# Edits to a nanobody designed against a STAS/SEC14 domain-containing protein

The starting design is a 117-residue nanobody (VHH) modelled with both its CDR loops and its framework against a STAS/SEC14 domain-containing protein from unclassified Betaproteobacteria. All structures, and all verdicts on whether an edit strengthens, weakens or preserves binding, are computed rather than measured.

Target: MSSAYDLVVEDGFIRVIYRGPQDFETTNNSIADAARLAKQAGVTSVLFDFTFADPKGYFAETVRHAERASALGMPLEFRIAFYSPSQFDAVDFMETVARNRGYTARAFSREEDAVKWLTGPA

Starting nanobody: EVQLVESGGGLVQPGGSLRLSCVGSGRISDINNAGWYRQAPGQEPEFLARIFDSGRTIYADSVKGRFTISRDLAKSTVYLQMDYLKPEDTAVYYCNAYDKRSGREAWGQGTQVTVSS

Numbering is sequential along each chain, and residues are the binder's unless marked as the target's. Framework residues Tyr37, Pro45, Phe47 and Trp107 cover target Met1, Asp6, Val8, Ile17 and Arg19. CDR2 meets a charged patch, where Arg50 pairs with target Asp49 and Arg56 with target Glu10 and Glu111. CDR1 and CDR3 rest on target loop residues Thr51, Phe52, Pro85 and Ser86. Each mutant is built on and compared with the baseline, the best design so far.

## Arginine 56 to leucine, asparagine 96 to serine, tyrosine 98 to threonine, glycine 103 to leucine

For this mutant, predicted affinity declines sharply. No reliable pose emerges, so any explanation is an inference from the baseline. Leucine cannot form Arg56's salt bridges, and the shorter CDR3 residues at 96 and 98 may reach the target loops less well.

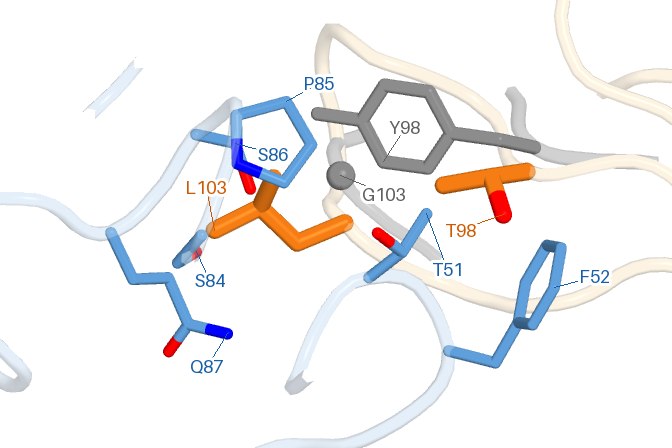
Tyrosine 98 to threonine and glycine 103 to leucine, overlaid on the baseline pose near target Pro85 and Ser86, with old side chains gray, new ones orange and target residues blue. Each close-up shows one of several predicted models, with close polar atoms joined by dashes; the discussion ignores those that don't recur across predictions.

## Phenylalanine 52 to threonine, tyrosine 98 to asparagine, glycine 103 to leucine

With these edits in place, the binder roughly matches the baseline in predicted affinity. In CDR2, Thr52 gives up packing on target Arg15 but hydrogen-bonds to target Glu111. Asn98 loses the tyrosine's hydrogen bond to target Ser86 and only grazes the loops, while Leu103 gains contact with target Gln87. Gains and losses may cancel, and the baseline stays.

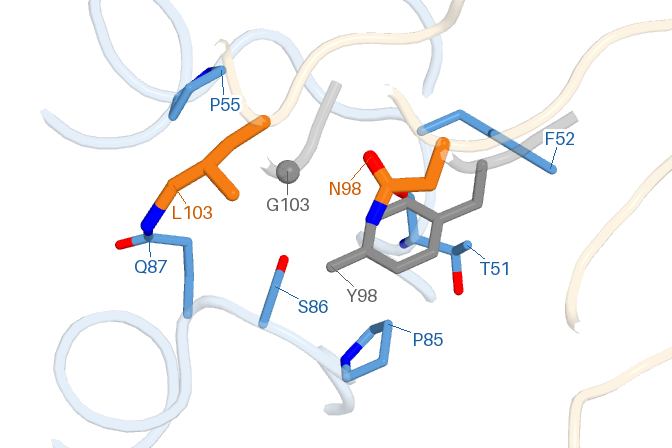
Tyrosine 98 to asparagine and glycine 103 to leucine near target Pro85, Ser86 and Gln87.

## Asparagine 96 to tryptophan, glycine 103 to proline, glutamate 105 to glycine

Binding-wise, this mutant is predicted to be badly impaired, and its placement is uncertain. Asn96 and Glu105 both lie against target Phe52 in the baseline. Tryptophan may crowd that ring, glycine offers it no side chain, and proline could distort CDR3.

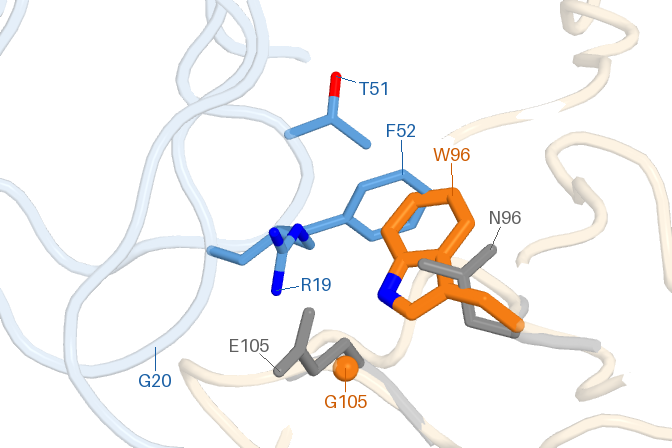
Asparagine 96 to tryptophan and glutamate 105 to glycine, overlaid on the baseline pose near target Arg19 and Phe52.

## Phenylalanine 52 to valine, serine 54 to asparagine, arginine 56 to lysine

For this CDR2 mutant, computed affinity falls steeply, with no dependable pose. Valine has neither the ring that covers target Arg15 and Glu111 nor threonine's hydroxyl. Lysine keeps the charge but may bridge two glutamates less well than arginine's branched tip.

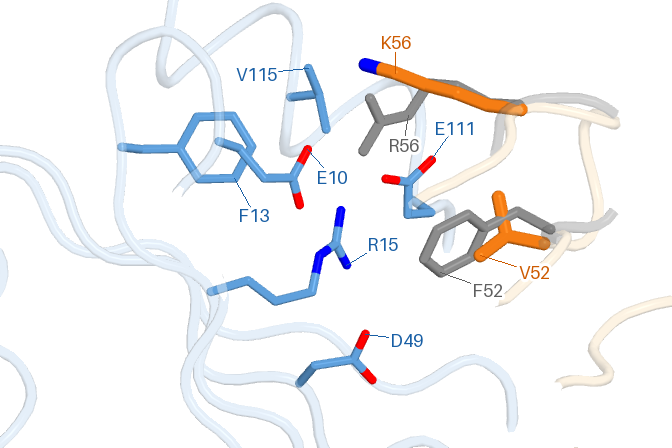
Arginine 56 to lysine and phenylalanine 52 to valine, overlaid on the baseline pose near target Glu10, Arg15 and Glu111.

## Serine 29 to phenylalanine, aspartate 53 to serine, glutamate 105 to isoleucine

With these edits, the binder is predicted to underperform the baseline by far and cannot be placed reliably. Of the original residues, only Glu105 steadily touches the target, at its Phe52. The contacts do not explain the loss.

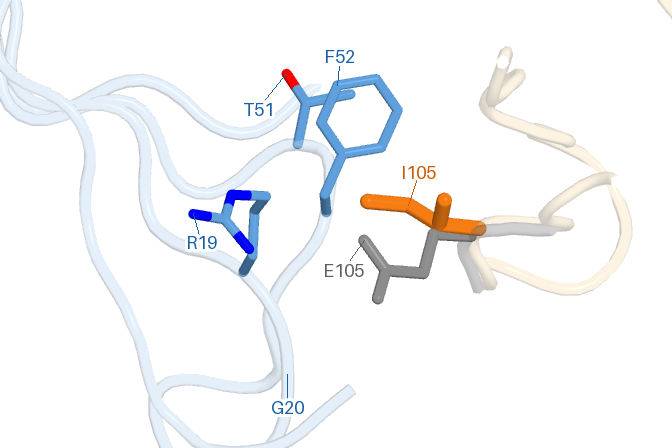
Glutamate 105 to isoleucine, overlaid on the baseline pose near target Thr51 and Phe52.

## Asparagine 33 to leucine, tyrosine 59 to aspartate, glutamate 105 to serine

Modelled binding is severely impaired, and the pose is unresolved. Asn33 in CDR1 originally rests on target Thr51, while Tyr59 in CDR2 just brushes target Val8. Serine may cover target Phe52 poorly, and losing the tyrosine ring could unsettle the nanobody itself.

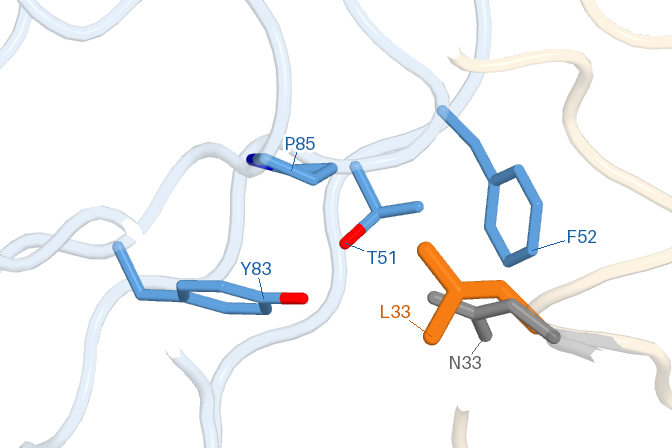
Asparagine 33 to leucine, overlaid on the baseline pose near target Thr51, Phe52 and Pro85.

## Aspartate 53 to serine, isoleucine 58 to leucine, lysine 100 to leucine, serine 102 to alanine

For this mutant, predicted affinity drops greatly, leaving no trustworthy pose. Only Ile58, in CDR2, has a steady baseline contact, with target Arg15. Leucine's different branching might fit worse, but this hardly accounts for so large an effect.

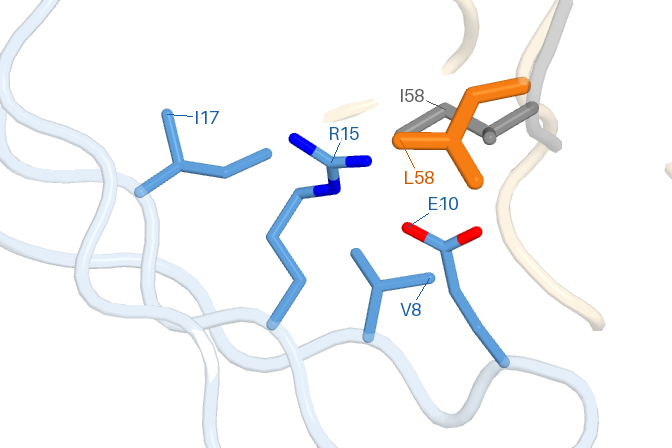
Isoleucine 58 to leucine near target Val8, Arg15 and Ile17.

## Arginine 50 to tyrosine, arginine 56 to leucine, tyrosine 59 to serine, glutamate 105 to isoleucine

With these edits in place, the binder falls far short of the baseline in the prediction and has no settled position. Removing both arginines leaves target Asp49, Glu10 and Glu111 without their salt-bridge partners, a plausible cause.

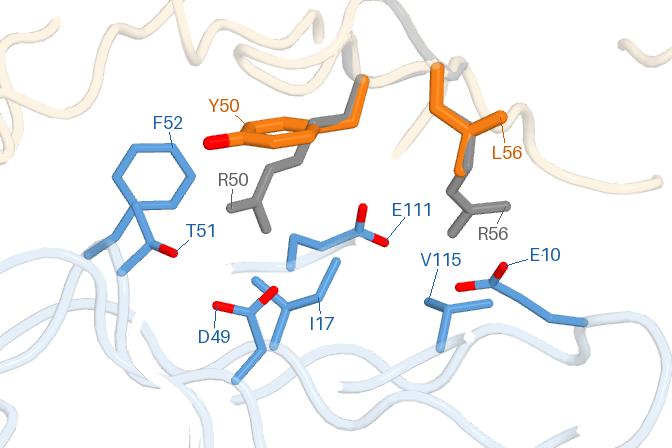
Arginine 50 to tyrosine and arginine 56 to leucine, overlaid on the baseline pose near target Glu10, Asp49 and Glu111.

## Arginine 56 to lysine, tyrosine 98 to tryptophan, glycine 103 to serine

Binding-wise, this mutant is computed to be much impaired, with a doubtful pose. Lysine may again substitute poorly between the target glutamates, or tryptophan may be too bulky for Tyr98's place against target Thr51, Pro85 and Ser86.

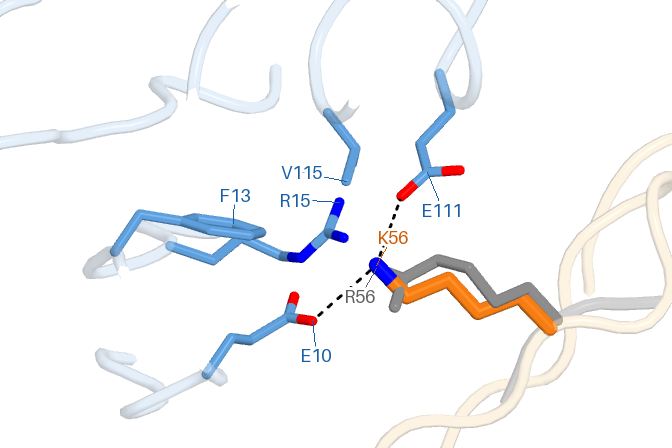
Arginine 56 to lysine near target Glu10, Arg15 and Glu111.

## Asparagine 33 to histidine, arginine 56 to asparagine, isoleucine 58 to tyrosine, tyrosine 98 to glutamine

For this mutant, modelled affinity declines heavily, and no convincing complex forms. Short, neutral asparagine cannot replace Arg56's salt bridges, and Tyr58 may crowd target Arg15. The edits facing target Thr51 cannot be judged separately.

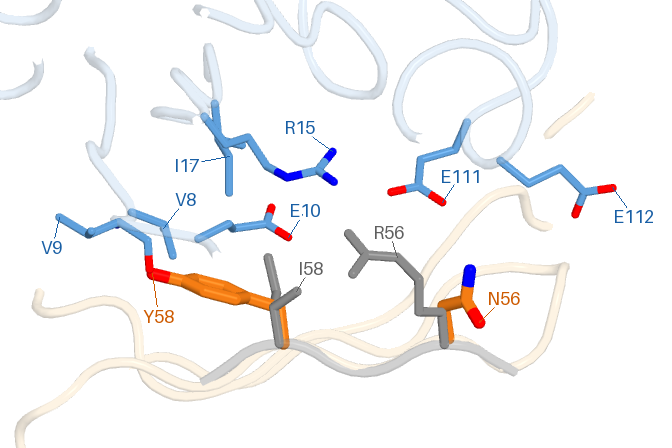
Isoleucine 58 to tyrosine and arginine 56 to asparagine, overlaid on the baseline pose near target Glu10, Arg15 and Glu111.

## Serine 54 to arginine, isoleucine 58 to leucine, asparagine 96 to histidine, glutamate 105 to arginine

With these edits, the binder is expected to trail the baseline widely, and its orientation is unclear. Arg54 could in principle suit nearby target Glu111 and Glu112. However, larger residues at 96 and 105 may crowd target Phe52, and Arg105 might repel target Arg19.

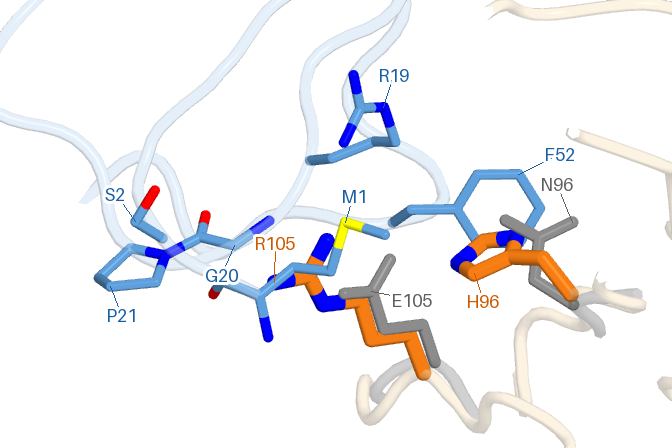
Glutamate 105 to arginine and asparagine 96 to histidine, overlaid on the baseline pose near target Arg19 and Phe52.

## Asparagine 33 to isoleucine, tyrosine 98 to histidine, lysine 100 to asparagine, glycine 103 to arginine

Predicted binding is greatly improved, and all four edits enter the baseline. Ile33 extends asparagine's contact with target Thr51 to target Phe52 and Pro85. His98 packs against the same three residues, giving up tyrosine's hydrogen bond to target Ser86. Arg103 now leans on that serine, while Asn100 grazes target Pro85.

Fuller coverage of this largely nonpolar patch probably outweighs the lost hydrogen bonds, which include Tyr37's to target Asp6 and Arg50's to target Thr51. No single edit can be credited.

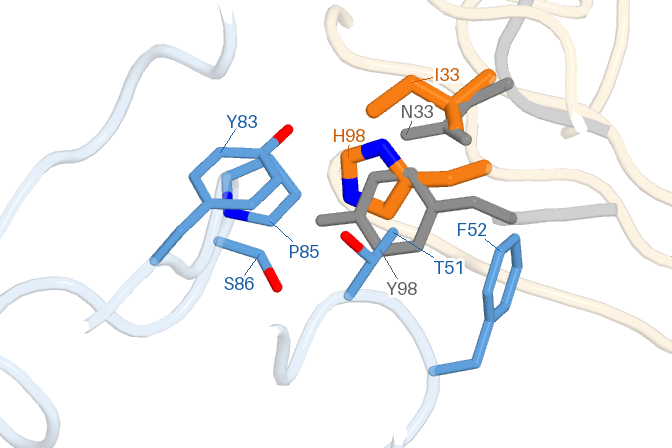
Tyrosine 98 to histidine and asparagine 33 to isoleucine near target Thr51, Phe52 and Pro85.

## Isoleucine 31 to valine, serine 102 to alanine, glutamate 105 to isoleucine

For this mutant, predicted affinity falls far below the new baseline, without a credible pose. Ile31 in CDR1 and Ser102 in CDR3 make no steady target contact, and Glu105 touches only target Phe52. The contacts leave the cause open.

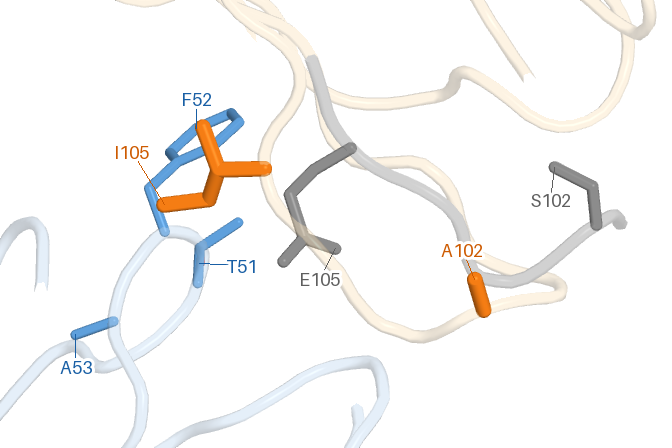
Glutamate 105 to isoleucine and serine 102 to alanine, overlaid on the baseline pose near target Thr51, Phe52 and Ala53.

## Arginine 50 to tyrosine, serine 54 to glycine, arginine 103 to aspartate

With these edits in place, the binder greatly underperforms the baseline in the model and is not reliably docked. Tyrosine cannot form the salt bridge to target Asp49. The shorter residues may also forfeit Ser54's contact with target Glu112 and Arg103's with target Ser86.

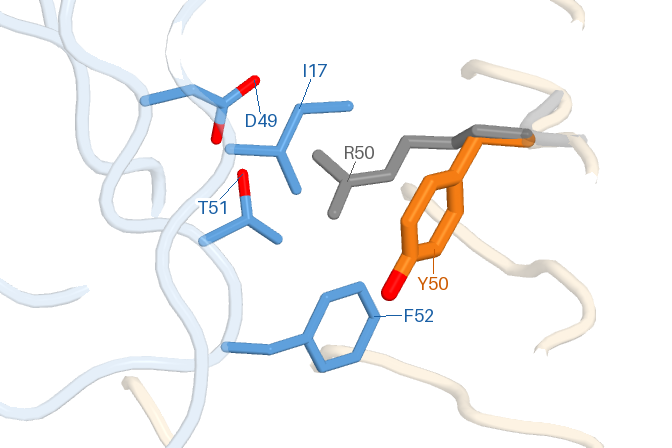
Arginine 50 to tyrosine, overlaid on the baseline pose near target Asp49, Thr51 and Phe52.

## Isoleucine 33 to valine, serine 102 to alanine, arginine 103 to glycine

Binding-wise, this mutant is predicted to be strongly impaired. Val33, one carbon smaller, keeps target Thr51 but loses target Phe52 and Pro85. Gly103 scarcely reaches target Ser86, and position 102 still makes no steady contact. The loss suggests that packing at 33, 103 or both matters.

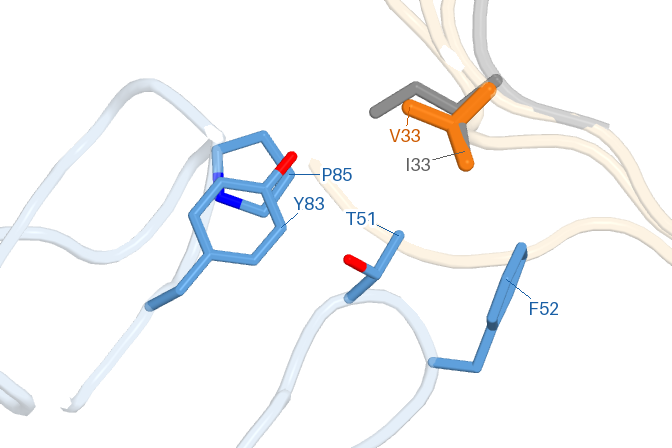
Isoleucine 33 to valine near target Thr51, Phe52 and Pro85.

## Phenylalanine 52 to glycine, arginine 56 to histidine, asparagine 96 to phenylalanine, alanine 97 to tryptophan

For this mutant, computed affinity declines steeply, and no pose is well supported. Glycine removes the packing on target Arg15 and Glu111, and mostly neutral histidine is a poor salt-bridge partner. Two new CDR3 rings may also crowd target Phe52.

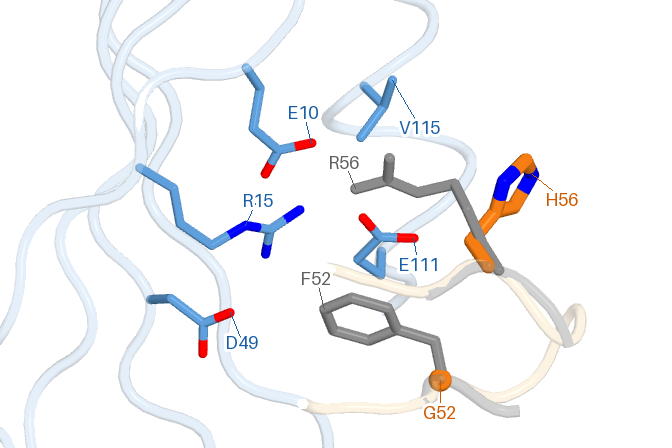
Arginine 56 to histidine and phenylalanine 52 to glycine, overlaid on the baseline pose near target Glu10, Arg15 and Glu111.

## Serine 29 to phenylalanine, arginine 101 to serine, glutamate 105 to isoleucine

With these edits in place, the binder is predicted to outperform the baseline, and all three are kept. Positions 29 in CDR1 and 101 in CDR3 lack steady target contacts before and after. Ile105 replaces a charged group with a nonpolar one against target Phe52, which may suit the ring better. Arg50 regains its hydrogen bond to target Thr51, and Arg103 gains one to the backbone of target Ser86.

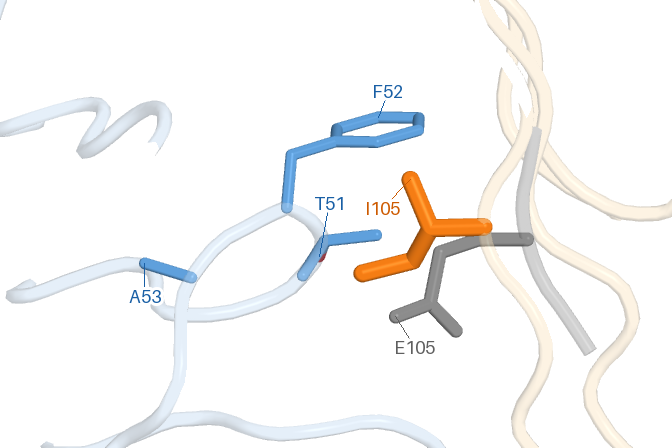
Glutamate 105 to isoleucine near target Thr51, Phe52 and Ala53.

## The final design and what the predictions favor

This last mutant is the best overall, with a confidently modelled interface and predicted binding far stronger than at the start. It carries Phe29, Ile33, His98, Asn100, Ser101, Arg103 and Ile105.

Final sequence: EVQLVESGGGLVQPGGSLRLSCVGSGRIFDINIAGWYRQAPGQEPEFLARIFDSGRTIYADSVKGRFTISRDLAKSTVYLQMDYLKPEDTAVYYCNAHDNSSRRIAWGQGTQVTVSS

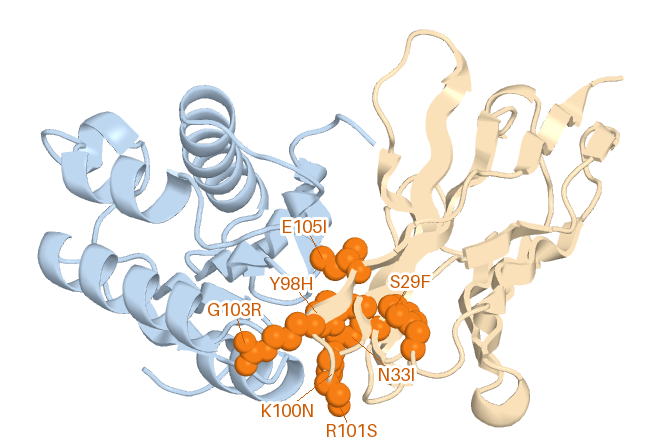
The final complex, with the target pale blue, the binder pale orange and side chains that differ from the start as orange spheres.

The predictions favor close packing on target Thr51, Phe52 and Pro85, supplied by Ile33, His98, a compact Asn96 and Ile105, with Arg103 reaching target Ser86. Ile105 also appears in three mutants with much weaker predicted binding, so any benefit depends on its companions. The framework contacts of Tyr37, Pro45, Phe47 and Trp107 persist but are untested by edits.

At the charged patch, the predictions favor arginine at 50 and 56 for the target's acidic residues, with Ile58 and binder Phe52 against target Arg15. They argue against replacing either arginine, even with lysine at 56, against bulky residues at 96, and against shrinking 33 and 103 together. Because every mutant combines several edits, these preferences remain inferences.